A binder for this site on ParE, the toxin of an alphaproteobacterial ParDE toxin-antitoxin system, must cover a partly nonpolar helix while accommodating the charged groups around it. The binder here is a nanobody. Every structure and binding outcome described is computed, and none is measured.

Target sequence: MAKLIVSPQAELDTATIVAMLTDTAGTSVAERYRRDFEELFERFTKFPTSGSPRRSLSRYARIGVVAPYVVIYEHRGETVRIVRVLDGRRNITRKLVRE

Starting nanobody: QVQLVESGGGLVQAGGSLRLSCAASGRTDIIEAVGWFRQAPGKERDIVAAILIRGSGTYYADSVKGRFTISRDNAKNTVYLQMNSLKPEDTAVYYCNAVLYDPDTGRSGSSWGQGTQVTVSS

Structure prediction before any mutation:
Amino acid sequence: MAKLIVSPQAELDTATIVAMLTDTAGTSVAERYRRDFEELFERFTKFPTSGSPRRSLSRYARIGVVAPYVVIYEHRGETVRIVRVLDGRRNITRKLVRE
Amino acid sequence: QVQLVESGGGLVQAGGSLRLSCAASGRTDIIEAVGWFRQAPGKERDIVAAILIRGSGTYYADSVKGRFTISRDNAKNTVYLQMNSLKPEDTAVYYCNAVLYDPDTGRSGSSWGQGTQVTVSS
């Protein structure tokens, strides 16, 4: 299993999404999304190459989906690093992944 | 582009309260959310709470639910963390972070403050 690292930006991205969903859709929906993100992160530790490659973002970048959100991670060696969690409808550029 | 300054830390006995402030300056119009993090010695920075700058949504880590309250004053560009029923395990440097999104350019970013020490004695 790979080592999981969640970047501070990804932690705040997730918290921001949970806060927004609590406001717009209620606590039950927000908690469901929080759990789905955590489960997806854990899946990447077991299957680090399961996300789709997105080399346009970085050499090691991969994406997973908790619709409508996109989870951007990098897999290098024995490490999975969650870089960002963003609304998939936004422009996703190399700057979001720190080039 | 965005500067954040934390204040309000200090030494307090277990069971006590503190109120932290995170004052923002610069391009405050592009701040989407502010989060509070804490870092104890030898540990990673962990999220504590977050608040939307527009709307009413908040987020709390399980370890602080019911004890901490995040709030904001948009006129002062300041986010607060009211910490009640403090425990020795709450001892840490507390940092605020702003999630930035400029809809005109489509650019995202973040900004960190420099931190404020909270020490809870038993």

Numbering is sequential along each chain, with no antibody scheme applied, and residues belong to the binder unless marked as the target's. Initially, F37, I47, N97, V99 and W112 cover target P8, E11 and L12, while A33, L52 and Y59 lie against target A15, T16, A19 and M20. S56 hydrogen-bonds to target D23, and E32 and Y101 meet target R90. Each mutant is compared with the template, the best design up to that point.

With T58V+S108A in place, the binder is predicted to match the template, which stays unchanged. CDR2 position 58 only grazes target A19 with either side chain. In CDR3, S108 brushes target R84 and L96, whereas alanine rests on target L86. S110 gains contact with target Q9 and L52 loses target A19, so these small changes may cancel.

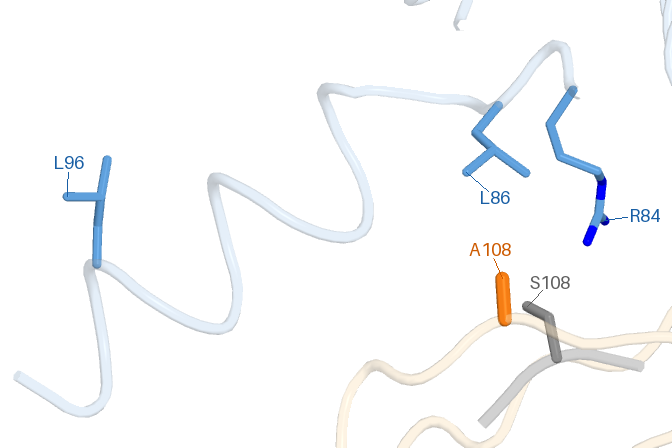
S108A near target R84, L86 and L96, with the old side chain gray, the new one orange and target residues blue. Dashes in these pictures mark polar contacts in a single prediction; the discussion ignores those that don't recur across predictions.

Relative to the template, G35M sharply lowers predicted affinity. G35, in CDR1, lies just within reach of target L12, and the mutant yields no reliable bound arrangement. The absence of a side chain here probably leaves room for the target helix.

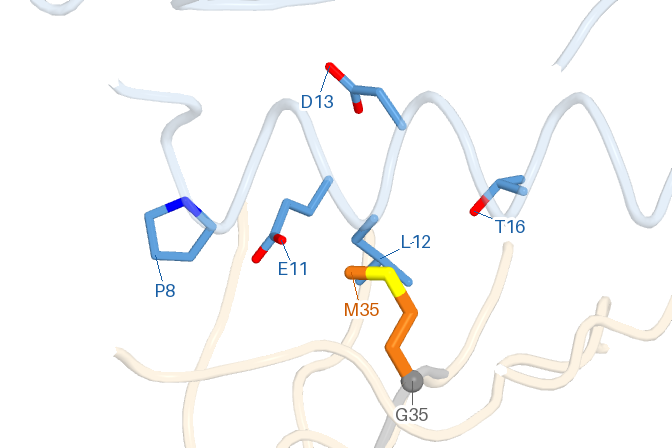
G35M laid onto the earlier pose, near target P8, E11, L12, D13 and T16.

For E32W, modelled binding deteriorates severely. The CDR1 glutamate forms a salt bridge with target R90, which a bulky, neutral indole cannot reproduce. The mutant cannot be placed on the target with confidence, so lost charge and added bulk both remain possible causes.

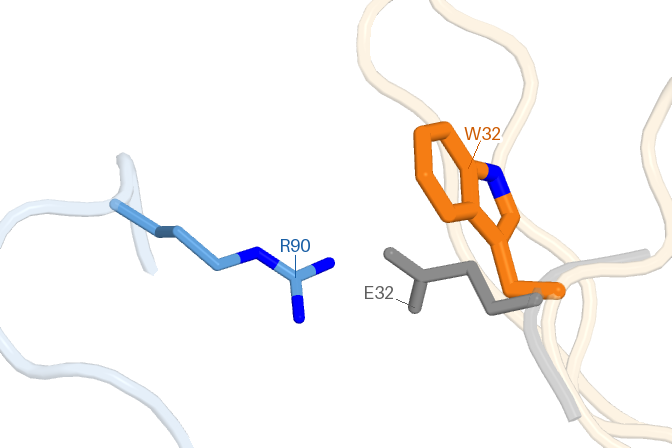
E32W beside target R90.

The V34F+S110T mutant looks like a step backward in the predictions. CDR1 position 34 has only marginal contact with target L12 before and after. In CDR3, threonine exchanges the serine's faint contact with target Q9 for a hydrogen bond to target E99. These contacts do not explain the decline, and neither replacement is tested alone.

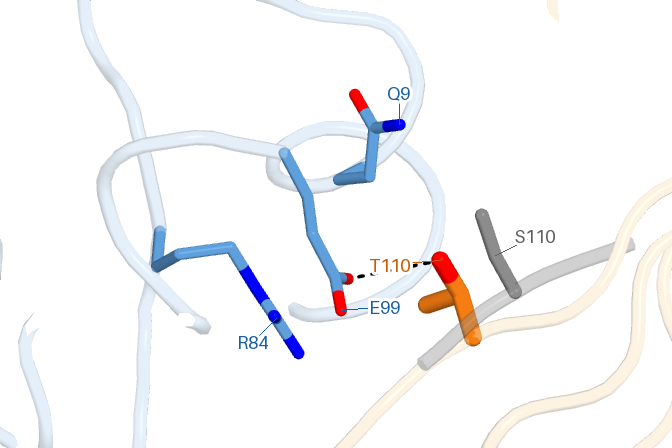
S110T with target Q9, R84 and E99.

Following R107E, the modelled complex is more stable. The CDR3 arginine has no persistent partner, whereas glutamate forms a salt bridge with target K95. The backbones of G57 and T105 also gain hydrogen bonds to target D23 and N91, respectively. Charge reversal plausibly suits this target loop, which carries R90, R94 and K95. The mutant becomes the template.

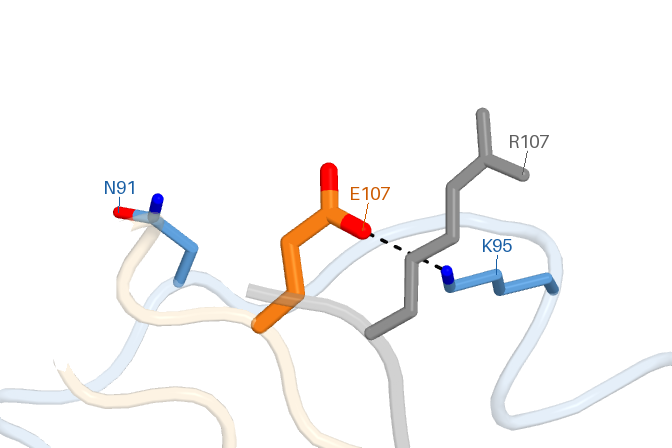
R107E with target N91 and K95.

Judged against the new template, L52F confers diminished predicted binding. Leucine in CDR2 spans target A19 and M20, but phenylalanine keeps only the latter. A rigid, flat ring may fit this stretch of helix less well than a branched aliphatic chain.

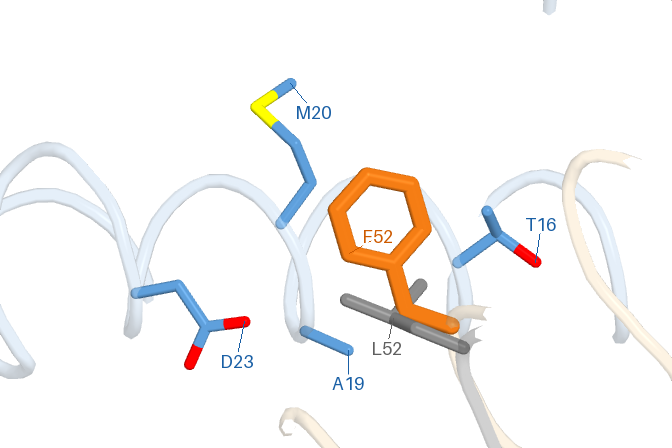
L52F near target T16, A19, M20 and D23.

With G57S in place, the binder performs about as well as the template in the calculations. Serine keeps the CDR2 backbone hydrogen bond to target D23, adds another to that residue and touches target A19, while L52 reaches target T16. The extra bond may merely replace bonds to water. G57 is retained.

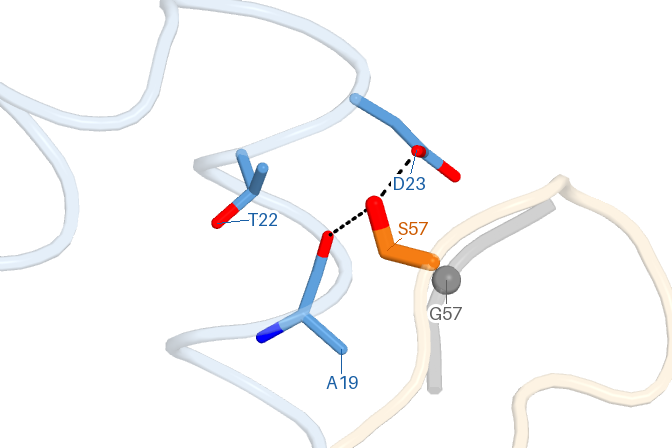
G57S with target A19, T22 and D23.

With the template as the baseline, N97M+S108Y raises predicted affinity. At the base of CDR3, N97 contacts only target L12, whereas methionine also covers target P8 and Q9. S108, by now resting on target L86 and L96, gives way to a tyrosine that lies against target L57, I72, R84, L86, I92, R94 and K95. Its backbone hydrogen-bonds to the backbone of target R94 and L96.

The binder also shifts on the target. V99 gains target Q9 and R84, L52 trades target A19 for T16, F37 leaves target L12, and D46 moves away from the like charge of target E11. Greater burial of nonpolar surface is a likely benefit, although the credit cannot be divided between the replacements. Both are carried into the new template.

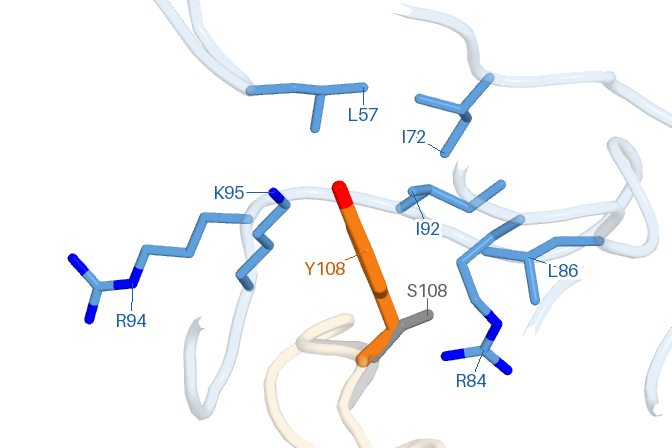
S108Y among target L57, I72, R84, L86, I92, R94 and K95, with the old binder laid onto the new pose.

For V99P+Y101F, computed binding weakens. Of the valine's partners, target Q9, L12 and R84, proline keeps only L12. Phenylalanine still lies against target R90 but lacks the hydroxyl that bonds to the backbone of target N91. T105 and G106 each lose a hydrogen bond to target T93, suggesting that one or both replacements disturb CDR3.

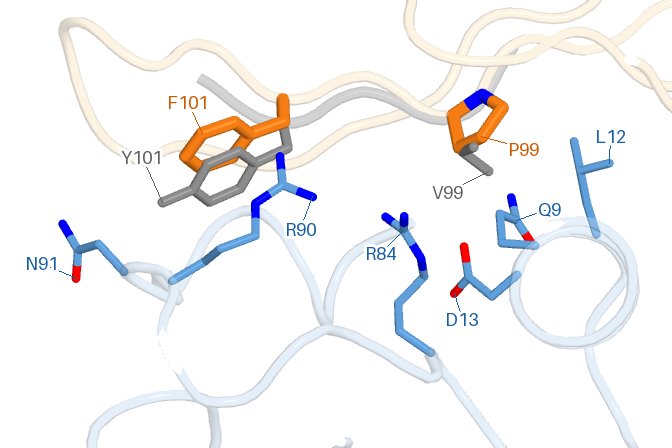
V99P+Y101F with target Q9, L12, D13, R84, R90 and N91.

The A33L+S111D mutant looks like a large step backward in predicted binding. A33, in CDR1, sits against target T16, and leucine extends to target L12 as well. CDR3 position 111 has no stable partner either way. L52 slides from target T16 to A19, and V99 loses target Q9 and R84. Leucine may wedge the surfaces out of register, but the aspartate could also contribute.

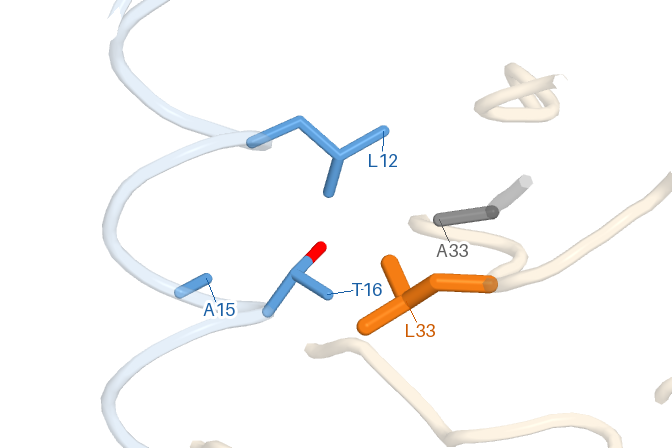
A33L against target L12, A15 and T16.

Following G106A+Y108A, the complex is predicted to be less stable. A106 touches target N91 but lacks the glycine's hydrogen bonds to target T93. A108 contacts only target L96, giving up the tyrosine's broad packing and its backbone bonds. E107 switches its salt bridge from target R94 to K95. Either replacement could loosen CDR3 from the target loop.

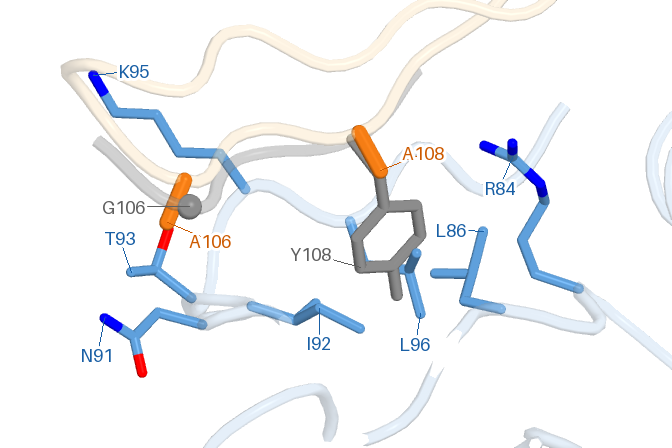
G106A+Y108A near target R84, L86, I92, T93 and L96.

Judged against the template, Y59F confers essentially no change in modelled binding. Either ring rests on target A15, so the hydroxyl at this CDR2 position appears dispensable. The template keeps Y59.

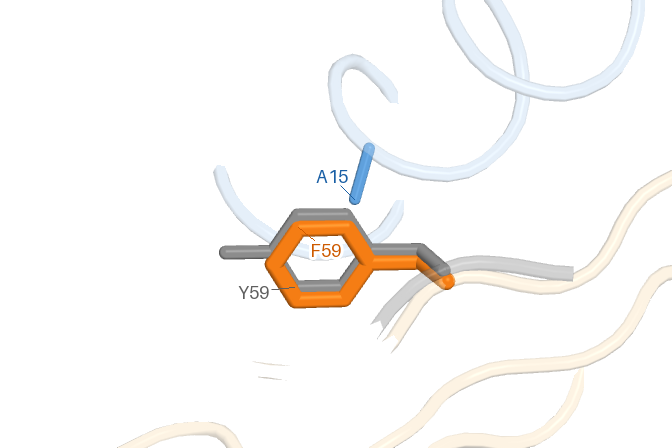
Y59F against target A15.

With T58M+Y59I in place, the binder is expected to underperform the template. Methionine, like threonine, scarcely reaches target A19, while isoleucine contacts both target A15 and A19. Farther away, L100 loses target L96, and T105 and G106 each lose a bond to target T93. Removing the ring may alter how the binder sits, though the methionine is not excluded as a cause.

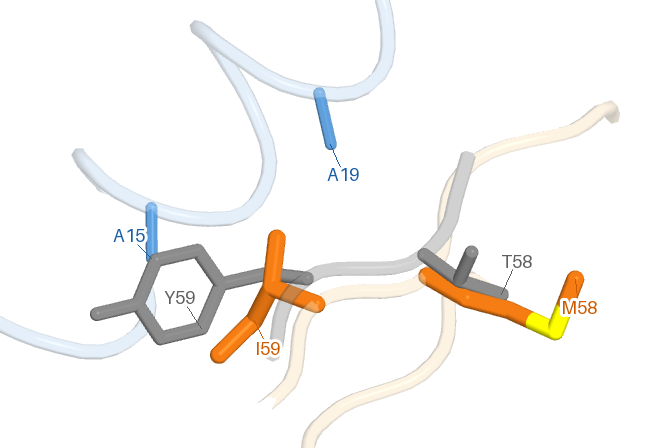
T58M+Y59I with target A15 and A19.

Relative to the template, Y59E greatly lowers computed affinity. Glutamate keeps the contact with target A15, adds target V18 and A19, and forms a salt bridge with target R34. However, V99 loses target Q9 and R84, and L100 loses target L96. Partly burying a carboxylate against nonpolar residues probably costs more than the salt bridge returns.

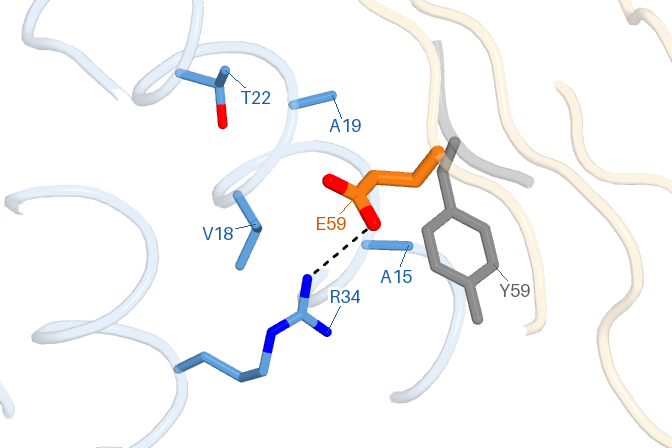
Y59E with target A15, V18, A19, T22 and R34.

For G106L+E107S, predicted binding deteriorates. Leucine lies against target N91 without the glycine's bonds to target T93. Serine only skims target K95, whereas glutamate contacts target R94 and L96 and pairs with the arginine's charge. Y101 and T105 lose hydrogen bonds to the same loop. Both mutants that replace G106 lose its bonds, which suggests a need for glycine, although neither isolates that position.

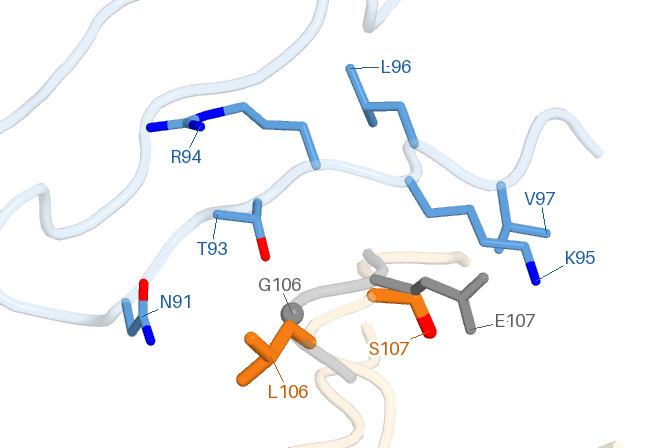
G106L+E107S beside target N91, T93, R94, K95 and L96.

The E107Y mutant looks like a setback in the calculations. Tyrosine gives up the salt bridge to target R94 and the contact with target L96, making only glancing contact with target K95 and E99. V99 and L100 also lose packing. Together with the arginine and serine variants, this points to negative charge as the useful property here.

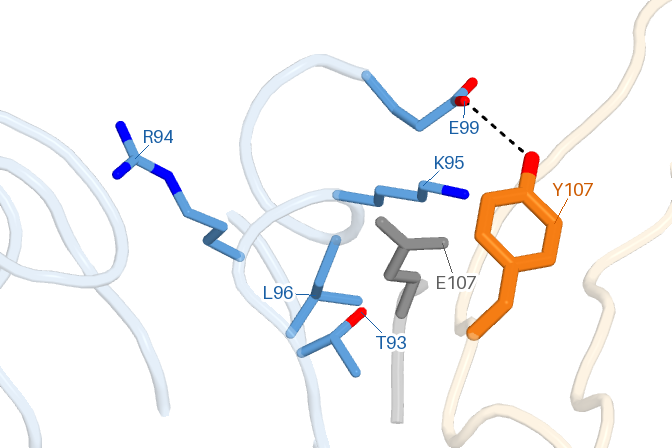
E107Y near target T93, R94, K95, L96 and E99.

The best design overall carries N97M+R107E+S108Y. It is predicted to bind far better than the starting nanobody, with a confidently modelled interface.

Final nanobody: QVQLVESGGGLVQAGGSLRLSCAASGRTDIIEAVGWFRQAPGKERDIVAAILIRGSGTYYADSVKGRFTISRDNAKNTVYLQMNSLKPEDTAVYYCMAVLYDPDTGEYGSSWGQGTQVTVSS

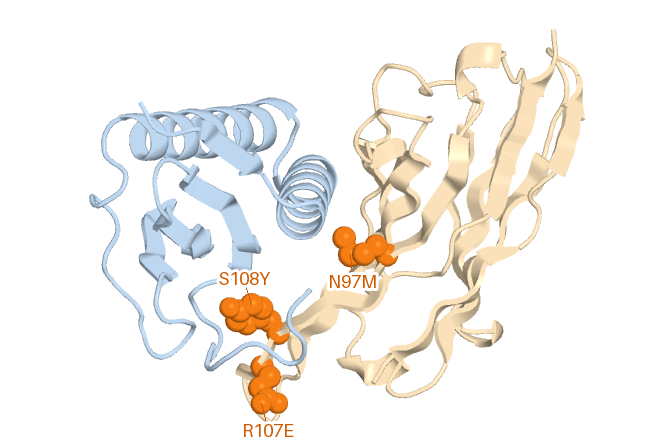
The final complex, with the target pale blue, the binder pale orange and side chains that differ from the start as orange spheres.

The predictions favor a binder that holds both the helix and the basic loop of this target. At the loop, they favor acids at 32 and 107, facing target R90 and R94 or K95, with Y101 and G106 supplying hydrogen bonds. They also favor a large aromatic residue at 108, against target L57, I72, L86 and I92, combined with methionine at 97 over target P8, Q9 and L12. Along the helix, the preferred residues are glycine at 35, probably alanine at 33 and valine at 99, leucine at 52 and an aromatic ring at 59, with S56 bonding to target D23. They disfavor bulk at 35, tryptophan at 32, phenylalanine at 52, an acid at 59 and loss of the acid at 107. Added contacts bring no assured gain in predicted binding, particularly when existing ones are lost elsewhere.